# An antibody Fv against a bacterial methylguanine methyltransferase domain

An arginine projecting from a helix marked the centre of the site, with a hydrophobic patch to one side and a charge-rich loop to the other. The target was a bacterial 6-O-methylguanine DNA methyltransferase, DNA binding domain protein, and the binder an antibody Fv. All structures and binding effects described here were computed, and none were measured.

Target: MKNKKDNIFEEIYKIVKKIPCGKVATYGQIAIMIGNPRLSRVVGYAMSSCPYKDVPCHRVVNRFGELAKTFGENGSEEQKIRLENEEVYVEESGCVDLKEYIWNGK

Starting design: VH: EVQLVQSGAEVKKPGESLKISCKGSGYIFAHRYLGWVRQMPGKGLEWMGIIDPEDSDTRYSPSFQGQVTISADKSITTAYLQWSSLKASDTAMYYCARLDEPENNQYWGQGTLVTVSS VL: DIVMTQTPLSSPVTLGQPASISCRSSQSLDELYGFIFLSWLQQRPGQPPRLLIYDLSNRASGVPDRFSGSGAGTDFTLKISRVEAEDVGVYYCMQDTQDPRTFGGGTKVEIK

Folding the sequences together gives this model.
Amino acid sequence: MKNKKDNIFEEIYKIVKKIPCGKVATYGQIAIMIGNPRLSRVVGYAMSSCPYKDVPCHRVVNRFGELAKTFGENGSEEQKIRLENEEVYVEESGCVDLKEYIWNGK
Amino acid sequence: EVQLVQSGAEVKKPGESLKISCKGSGYIFAHRYLGWVRQMPGKGLEWMGIIDPEDSDTRYSPSFQGQVTISADKSITTAYLQWSSLKASDTAMYYCARLDEPENNQYWGQGTLVTVSS
Amino acid sequence: DIVMTQTPLSSPVTLGQPASISCRSSQSLDELYGFIFLSWLQQRPGQPPRLLIYDLSNRASGVPDRFSGSGAGTDFTLKISRVEAEDVGVYYCMQDTQDPRTFGGGTKVEIK
């Protein structure tokens, strides 16, 4: 159990590290890139559990572009500040426009 | 604050139609799945089905397929559970529930008691 | 459908003593890299259900640490380390591994 979770989280972090500054990815997109689209809930766990400062977990949003309510100490406001520092606009609804900011996976 | 407010209790006769409602507030209604749960008197909980209010994609548990209609009107942030012809066995408490992923929260309505008796 | 079987049906407990509730699934819930999508719900008298434990062992927001969940395979347990008067109610396990999600039949916890 513990070793299986650690292995999948490290695969997730490798992919999340590739998300460019100024772009975002969805939980489902990362799950598909790992090879199992049913892993999006596990991707969420990896984002909340991330021990690494150089993994840009703030660049991961849901399929509507919504920010995570439980991100960091200040929730979605902390994620918003980090995204806006990277010139990713967060609308008043709390969403990022995926048509503009979605990462193409390359 | 997230709230799910359900319509009031109903007393009906067999054969009558009924549509009960669940109004969501405090969040973007179309961005969260919403489910319905039945609790018959003195019994446990049963998932009836789930709806994506964004596109109205609906999935029923097999025992409820064809027995009820789940729908949503995102313009008024309201989901519905509907019977075309009630049976005495439909007497139960009905809850709506908002399912959050990946945040792993649940929000429940206060319940709607439906009583069907001749 | 995955059948969830709870025991006991009723658990009368002295205040301050532990309670242990068992849930057994008709097939294994270990499917995604060791993640187990099993939850526990509490329904106090006259109230809607509330989430206590999600995905095996994670406490929902506001749930006291006297509640803990554990298990593997087909066998799962909710423990209340010291039962308080406010813990009276019915407890349900729920699996979210396969559609449709299904509940156990419930276990009533009451003070004797």

Binder residues are labelled HC (heavy chain) or LC (light chain) and numbered sequentially along each chain. Each mutant was made from, and compared with, the best design so far, called the reference.

Initially, the central target residue, Arg41, formed salt bridges with HC Glu101, LC Asp55 and LC Asp96. CDR-L1 covered the hydrophobic patch, while CDR-H1 and CDR-H2 met the target loop around Phe64 and Glu66.

## CDR-L1 and the hydrophobic patch

Judged against the starting design, LC phenylalanine 35 to tyrosine conferred greatly diminished predicted binding. The phenylalanine had nestled among target Lys5, Phe9, Val42 and Tyr45. A hydroxyl may be costly to bury in such nonpolar surroundings, although the mutant could not be placed reliably on the target.

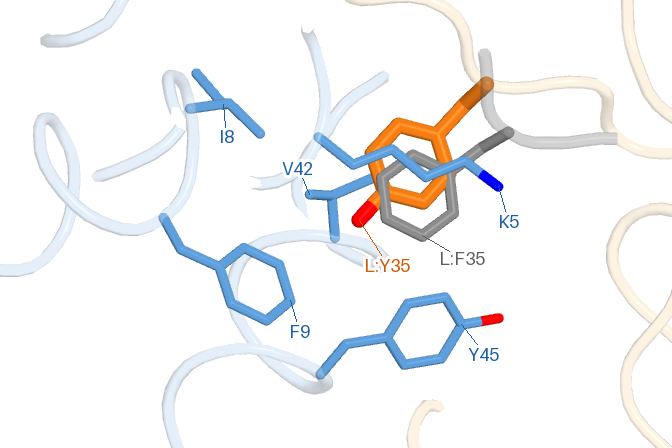
LC phenylalanine 35 to tyrosine near target Phe9, Val42 and Tyr45, with the old side chain gray, the new one orange and target residues blue. Here and below, any dashes link polar atoms that lie close in one sampled model; only those that persist from model to model count as bonds in the text.

HC glutamate 101 to aspartate with LC phenylalanine 37 to leucine was predicted to render the binder far less potent. Both original side chains had lain against target Arg41. Shortening the acid or removing the ring could have loosened that enclosure, but no dependable complex emerged to distinguish these possibilities.

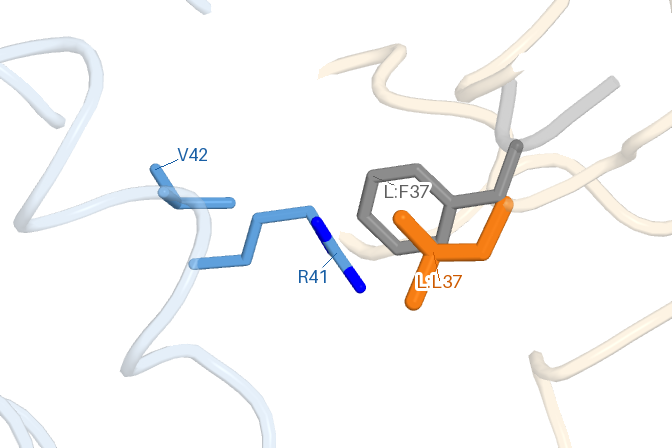
LC phenylalanine 37 to leucine beside target Arg41 and Val42.

Together, HC arginine 32 to threonine, LC tyrosine 33 to methionine and LC isoleucine 36 to tryptophan made a much poorer predicted binder. The arginine had paired with target Glu66 and the tyrosine had covered target Ile8 and Leu39, whereas the isoleucine had no consistent partner. The mutant's position on the target was uncertain, and no single mutation could be blamed.

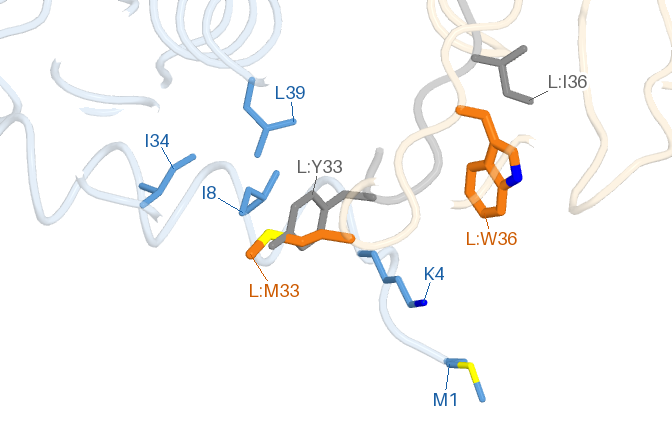
LC tyrosine 33 to methionine and isoleucine 36 to tryptophan, with target Ile8, Ile34 and Leu39.

Adding HC glutamate 54 to aspartate, HC glutamine 106 to methionine and LC leucine 32 to asparagine made modelled binding tighter, and this mutant became the reference. Like their predecessors, HC Asp54 rested on target Phe64, LC Asn32 rested on target Leu39, and HC Met106 made no lasting contact. Elsewhere, LC Tyr54 eased away from target Tyr45 and LC Arg101 approached the like-charged target Arg41. These contacts did not explain the gain.

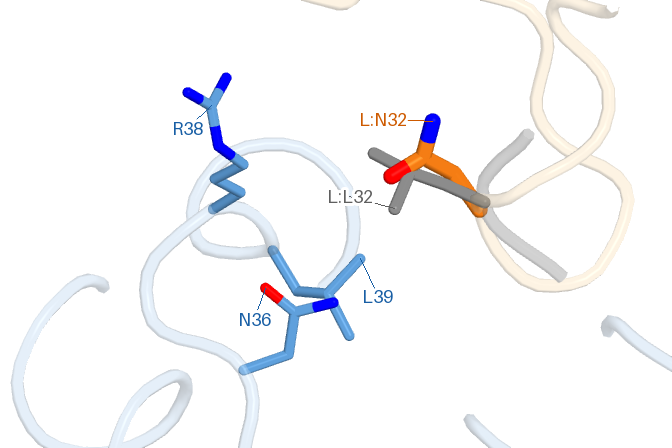
LC leucine 32 to asparagine near target Asn36, Arg38 and Leu39.

## The heavy chain, from the central arginine to the charged loop

HC asparagine 104 to phenylalanine conferred improved predicted binding and was carried forward. This CDR-H3 residue gave up a hydrogen bond to target Arg41 but stayed against it, plausibly because an aromatic face suits a flat, positive guanidinium group. HC Glu101 also regained its salt bridge to that arginine, and HC Glu103 gained contact with target Ala68 and a hydrogen bond to the backbone of target Lys69. The whole loop may have been better seated.

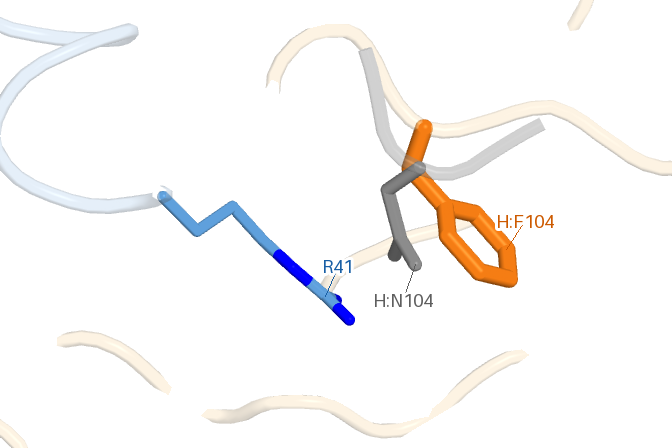
HC asparagine 104 to phenylalanine beside target Arg41.

HC arginine 32 to leucine was expected to render the binder less potent than the reference. Leucine could not replace the salt bridge to target Glu66 and found no stable partner. HC Glu103 also lost its hold on target Ala68 and Lys69, suggesting that the CDR-H1 arginine helped position CDR-H3.

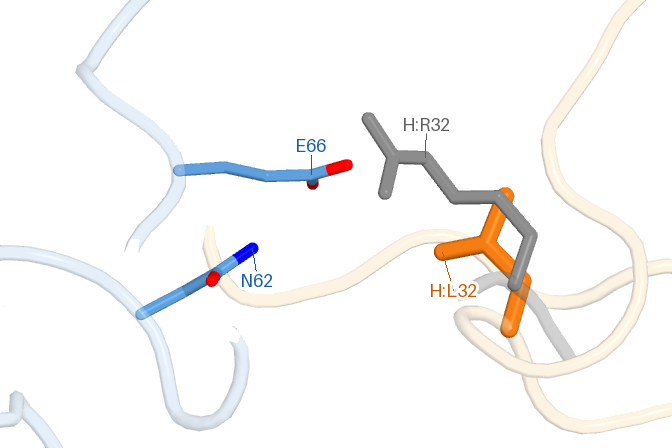
HC arginine 32 to leucine near target Asn62 and Glu66.

The combination of HC isoleucine 28 to threonine, HC arginine 32 to tyrosine and HC aspartate 100 to asparagine made a poorer predicted binder. HC position 28 remained peripheral, and HC position 100 still had no regular contact. The tyrosine only grazed target Glu66 and Lys69, and HC Glu103 lost its hydrogen bond to the target backbone. The missing salt bridge was a likely cause, given the leucine mutant.

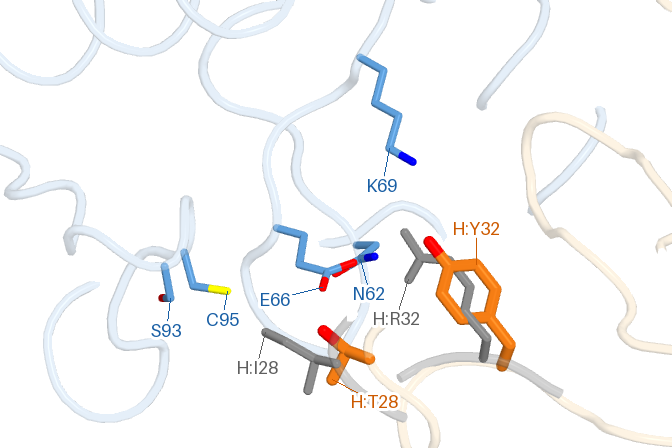
HC arginine 32 to tyrosine and isoleucine 28 to threonine, with target Glu66, Lys69, Ser93 and Cys95.

Adding HC tyrosine 33 to isoleucine and HC tyrosine 107 to phenylalanine tightened computed binding, and both entered the reference. HC Ile33 brushed target Arg63 as the tyrosine had, while HC Phe107 lost a marginal contact with target Lys69. Such small changes at the rim offered no clear explanation.

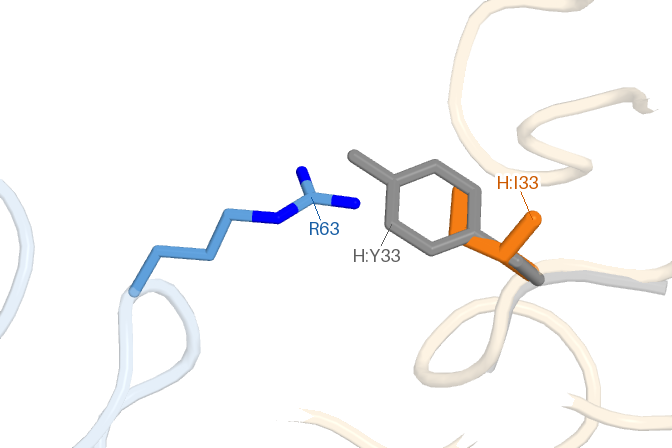
HC tyrosine 33 to isoleucine beside target Arg63.

## The two flanks

Judged against this reference, HC arginine 32 to serine with LC tyrosine 33 to arginine conferred diminished predicted binding. LC Arg33 still lay across target Ile8 and Leu39 and added a salt bridge to target Glu11. However, HC Ser32 did not reach target Glu66, and CDR-H3 lost packing against target Gly44 and Thr70. The new charge pair apparently failed to compensate.

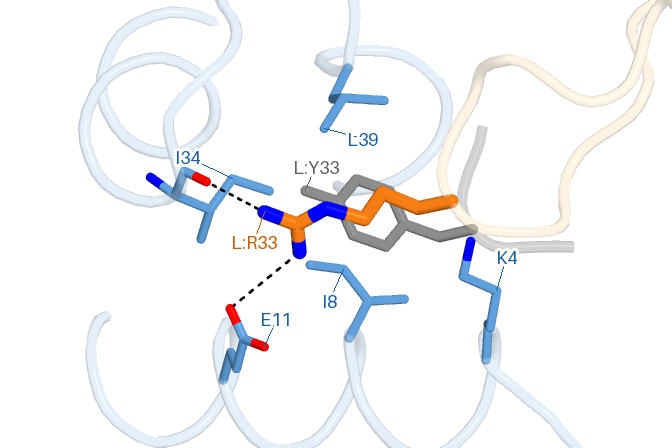
LC tyrosine 33 to arginine among target Ile8, Glu11 and Leu39.

Reverting HC aspartate 54 to glutamate, HC phenylalanine 104 to asparagine and LC asparagine 32 to leucine was predicted to render the binder far less potent. Packing on target Phe64 and Leu39 persisted, and HC Asn104 hydrogen-bonded to target Arg41 and Tyr45, but HC Glu103 released target Ala68 and Lys69. This mirrored the earlier gain from HC Phe104, although the other reversions may have contributed.

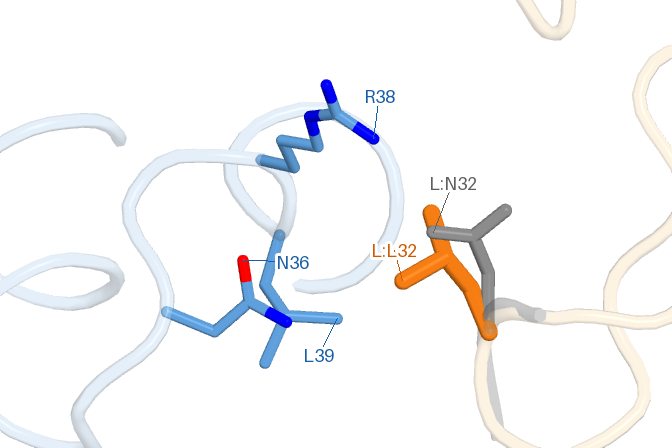
LC asparagine 32 to leucine near target Asn36, Arg38 and Leu39.

## Around the central helix

Relative to the reference, HC glutamate 101 to aspartate made a roughly equivalent predicted binder and was not retained. The shorter acid kept the salt bridge to target Arg41 and added a hydrogen bond to target Ser40, while HC Pro102 slipped off target Gly44. This tolerance cast suspicion on LC Leu37 in the earlier double mutant, though the background had since changed.

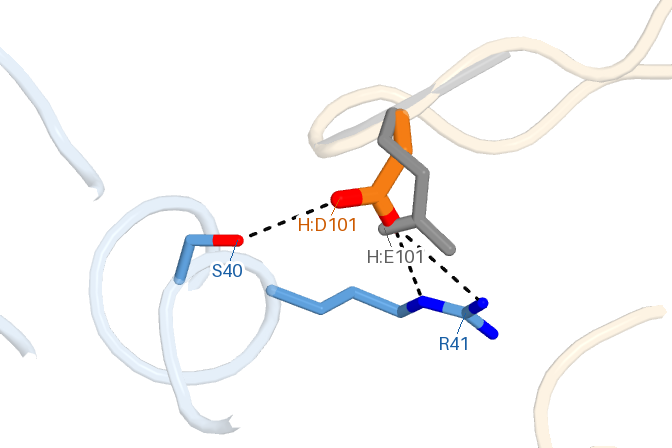
HC glutamate 101 to aspartate beside target Ser40 and Arg41.

Adding HC arginine 32 to asparagine and HC proline 102 to alanine made modelled binding much weaker. Neither replacement engaged the target steadily, so the bridge to target Glu66 vanished along with the proline's fit against target Tyr27 and Gly44. Hydrogen bonds from HC Glu103 to the target Thr70 backbone and from LC Asn58 to target Tyr45 also disappeared. Proline's rigid ring may have shaped CDR-H3, but its effect was not isolated.

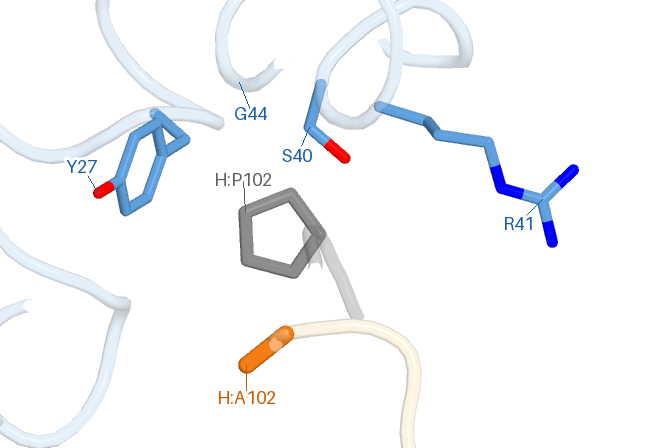
HC proline 102 to alanine among target Tyr27, Ser40, Arg41 and Gly44.

Jointly, HC isoleucine 28 to serine, LC phenylalanine 37 to tryptophan and LC tyrosine 54 to methionine conferred sharply diminished predicted binding. The serine and the framework methionine only skimmed the target, as their predecessors had. The tryptophan extended from target Arg41 to Val42 and HC Phe104 reached target Tyr45, yet HC Glu103 lost contact with target Ala68 and its backbone hydrogen bond to target Thr70. Extra bulk at the centre may have displaced CDR-H3.

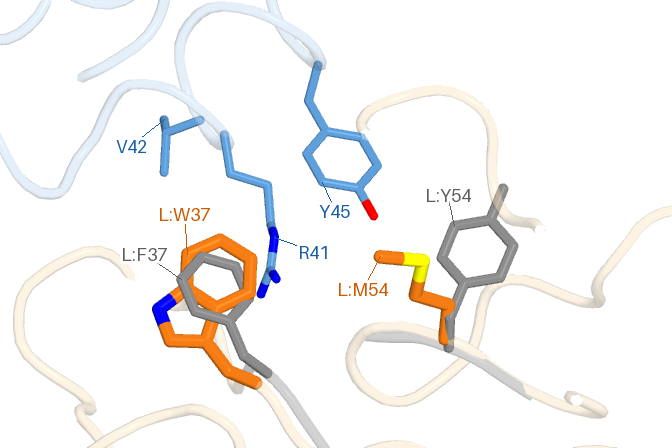
LC phenylalanine 37 to tryptophan and tyrosine 54 to methionine, with target Arg41, Val42 and Tyr45.

## CDR-H1 and the edges of the site

HC histidine 31 to phenylalanine with LC phenylalanine 35 to tyrosine was expected to render the binder less potent. HC Phe31 kept its packing on target Phe64 and Glu66 and reached target Cys95, but could not form the histidine's hydrogen bond to the glutamate. LC Tyr35 kept the phenylalanine's neighbours. Either the lost bond or the added hydroxyl could have been responsible.

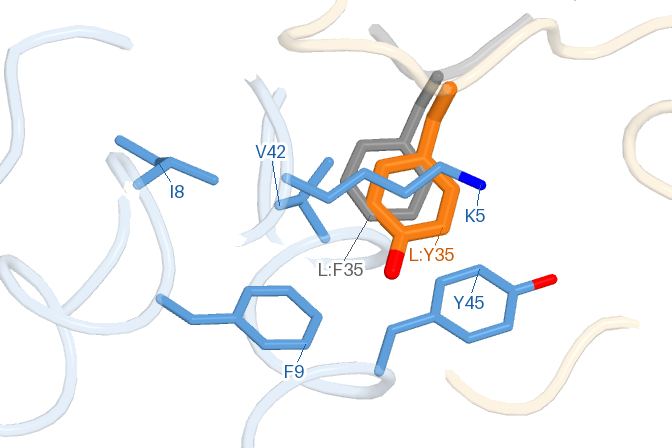
LC phenylalanine 35 to tyrosine among target Lys5, Phe9, Val42 and Tyr45.

HC isoleucine 33 to arginine made an approximately equivalent predicted binder, leaving the reference unchanged. A glancing contact with target Arg63 became an approach between like charges, while LC Arg101 moved away from target Arg41. One repulsion may have offset the other, or this edge position may simply have been tolerant.

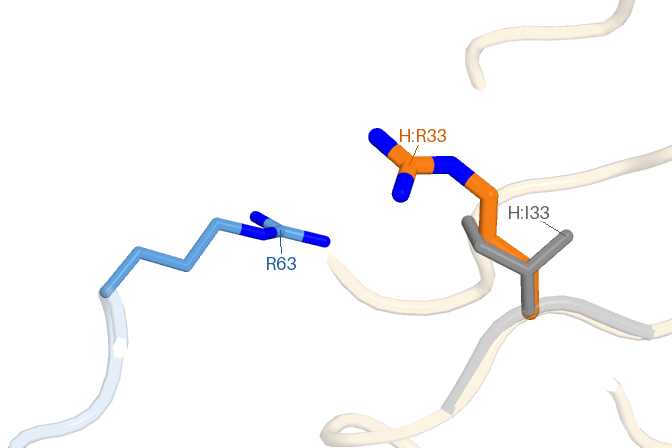
HC isoleucine 33 to arginine beside target Arg63.

## The interface as a whole

The best design carried HC Ile33, Asp54, Phe104, Met106 and Phe107 together with LC Asn32. It was predicted to bind far better than the starting design, through a confidently modelled interface.

Final design: VH: EVQLVQSGAEVKKPGESLKISCKGSGYIFAHRILGWVRQMPGKGLEWMGIIDPDDSDTRYSPSFQGQVTISADKSITTAYLQWSSLKASDTAMYYCARLDEPEFNMFWGQGTLVTVSS VL: DIVMTQTPLSSPVTLGQPASISCRSSQSLDENYGFIFLSWLQQRPGQPPRLLIYDLSNRASGVPDRFSGSGAGTDFTLKISRVEAEDVGVYYCMQDTQDPRTFGGGTKVEIK

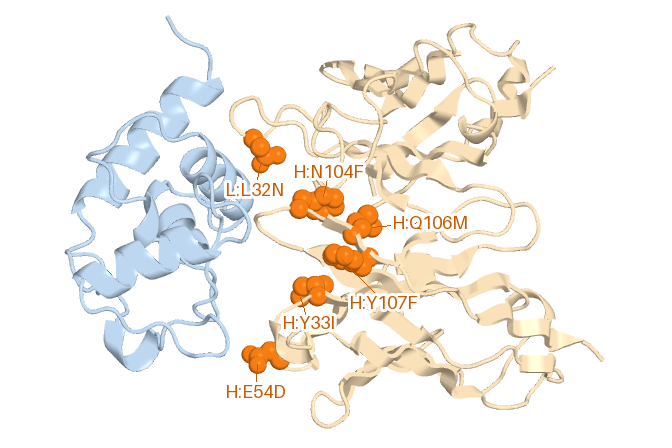
The whole final complex, with the target pale blue, the binder pale orange and side chains that differ from the start as orange spheres.

The predictions favored surrounding target Arg41 with acids (HC Glu101 or Asp101, LC Asp55 and LC Asp96) and phenyl rings (HC Phe104 and LC Phe37). On the charged loop, they favored HC Arg32 and His31 bonding to target Glu66, with HC Glu103 lying along target Ala68 to Thr70. Nonpolar packing came from LC Phe35 and Tyr33 on the hydrophobic patch and HC Pro102 against target Tyr27 and Gly44.

The predictions disfavored every mutant with a neutral residue in place of HC Arg32, and both with a hydroxyl added to LC Phe35. Less certainly, since these mutations came only in combinations, they argued against resizing LC Phe37 or replacing HC Pro102. New contacts elsewhere did not rescue mutants that loosened the hold on the target's charged loop.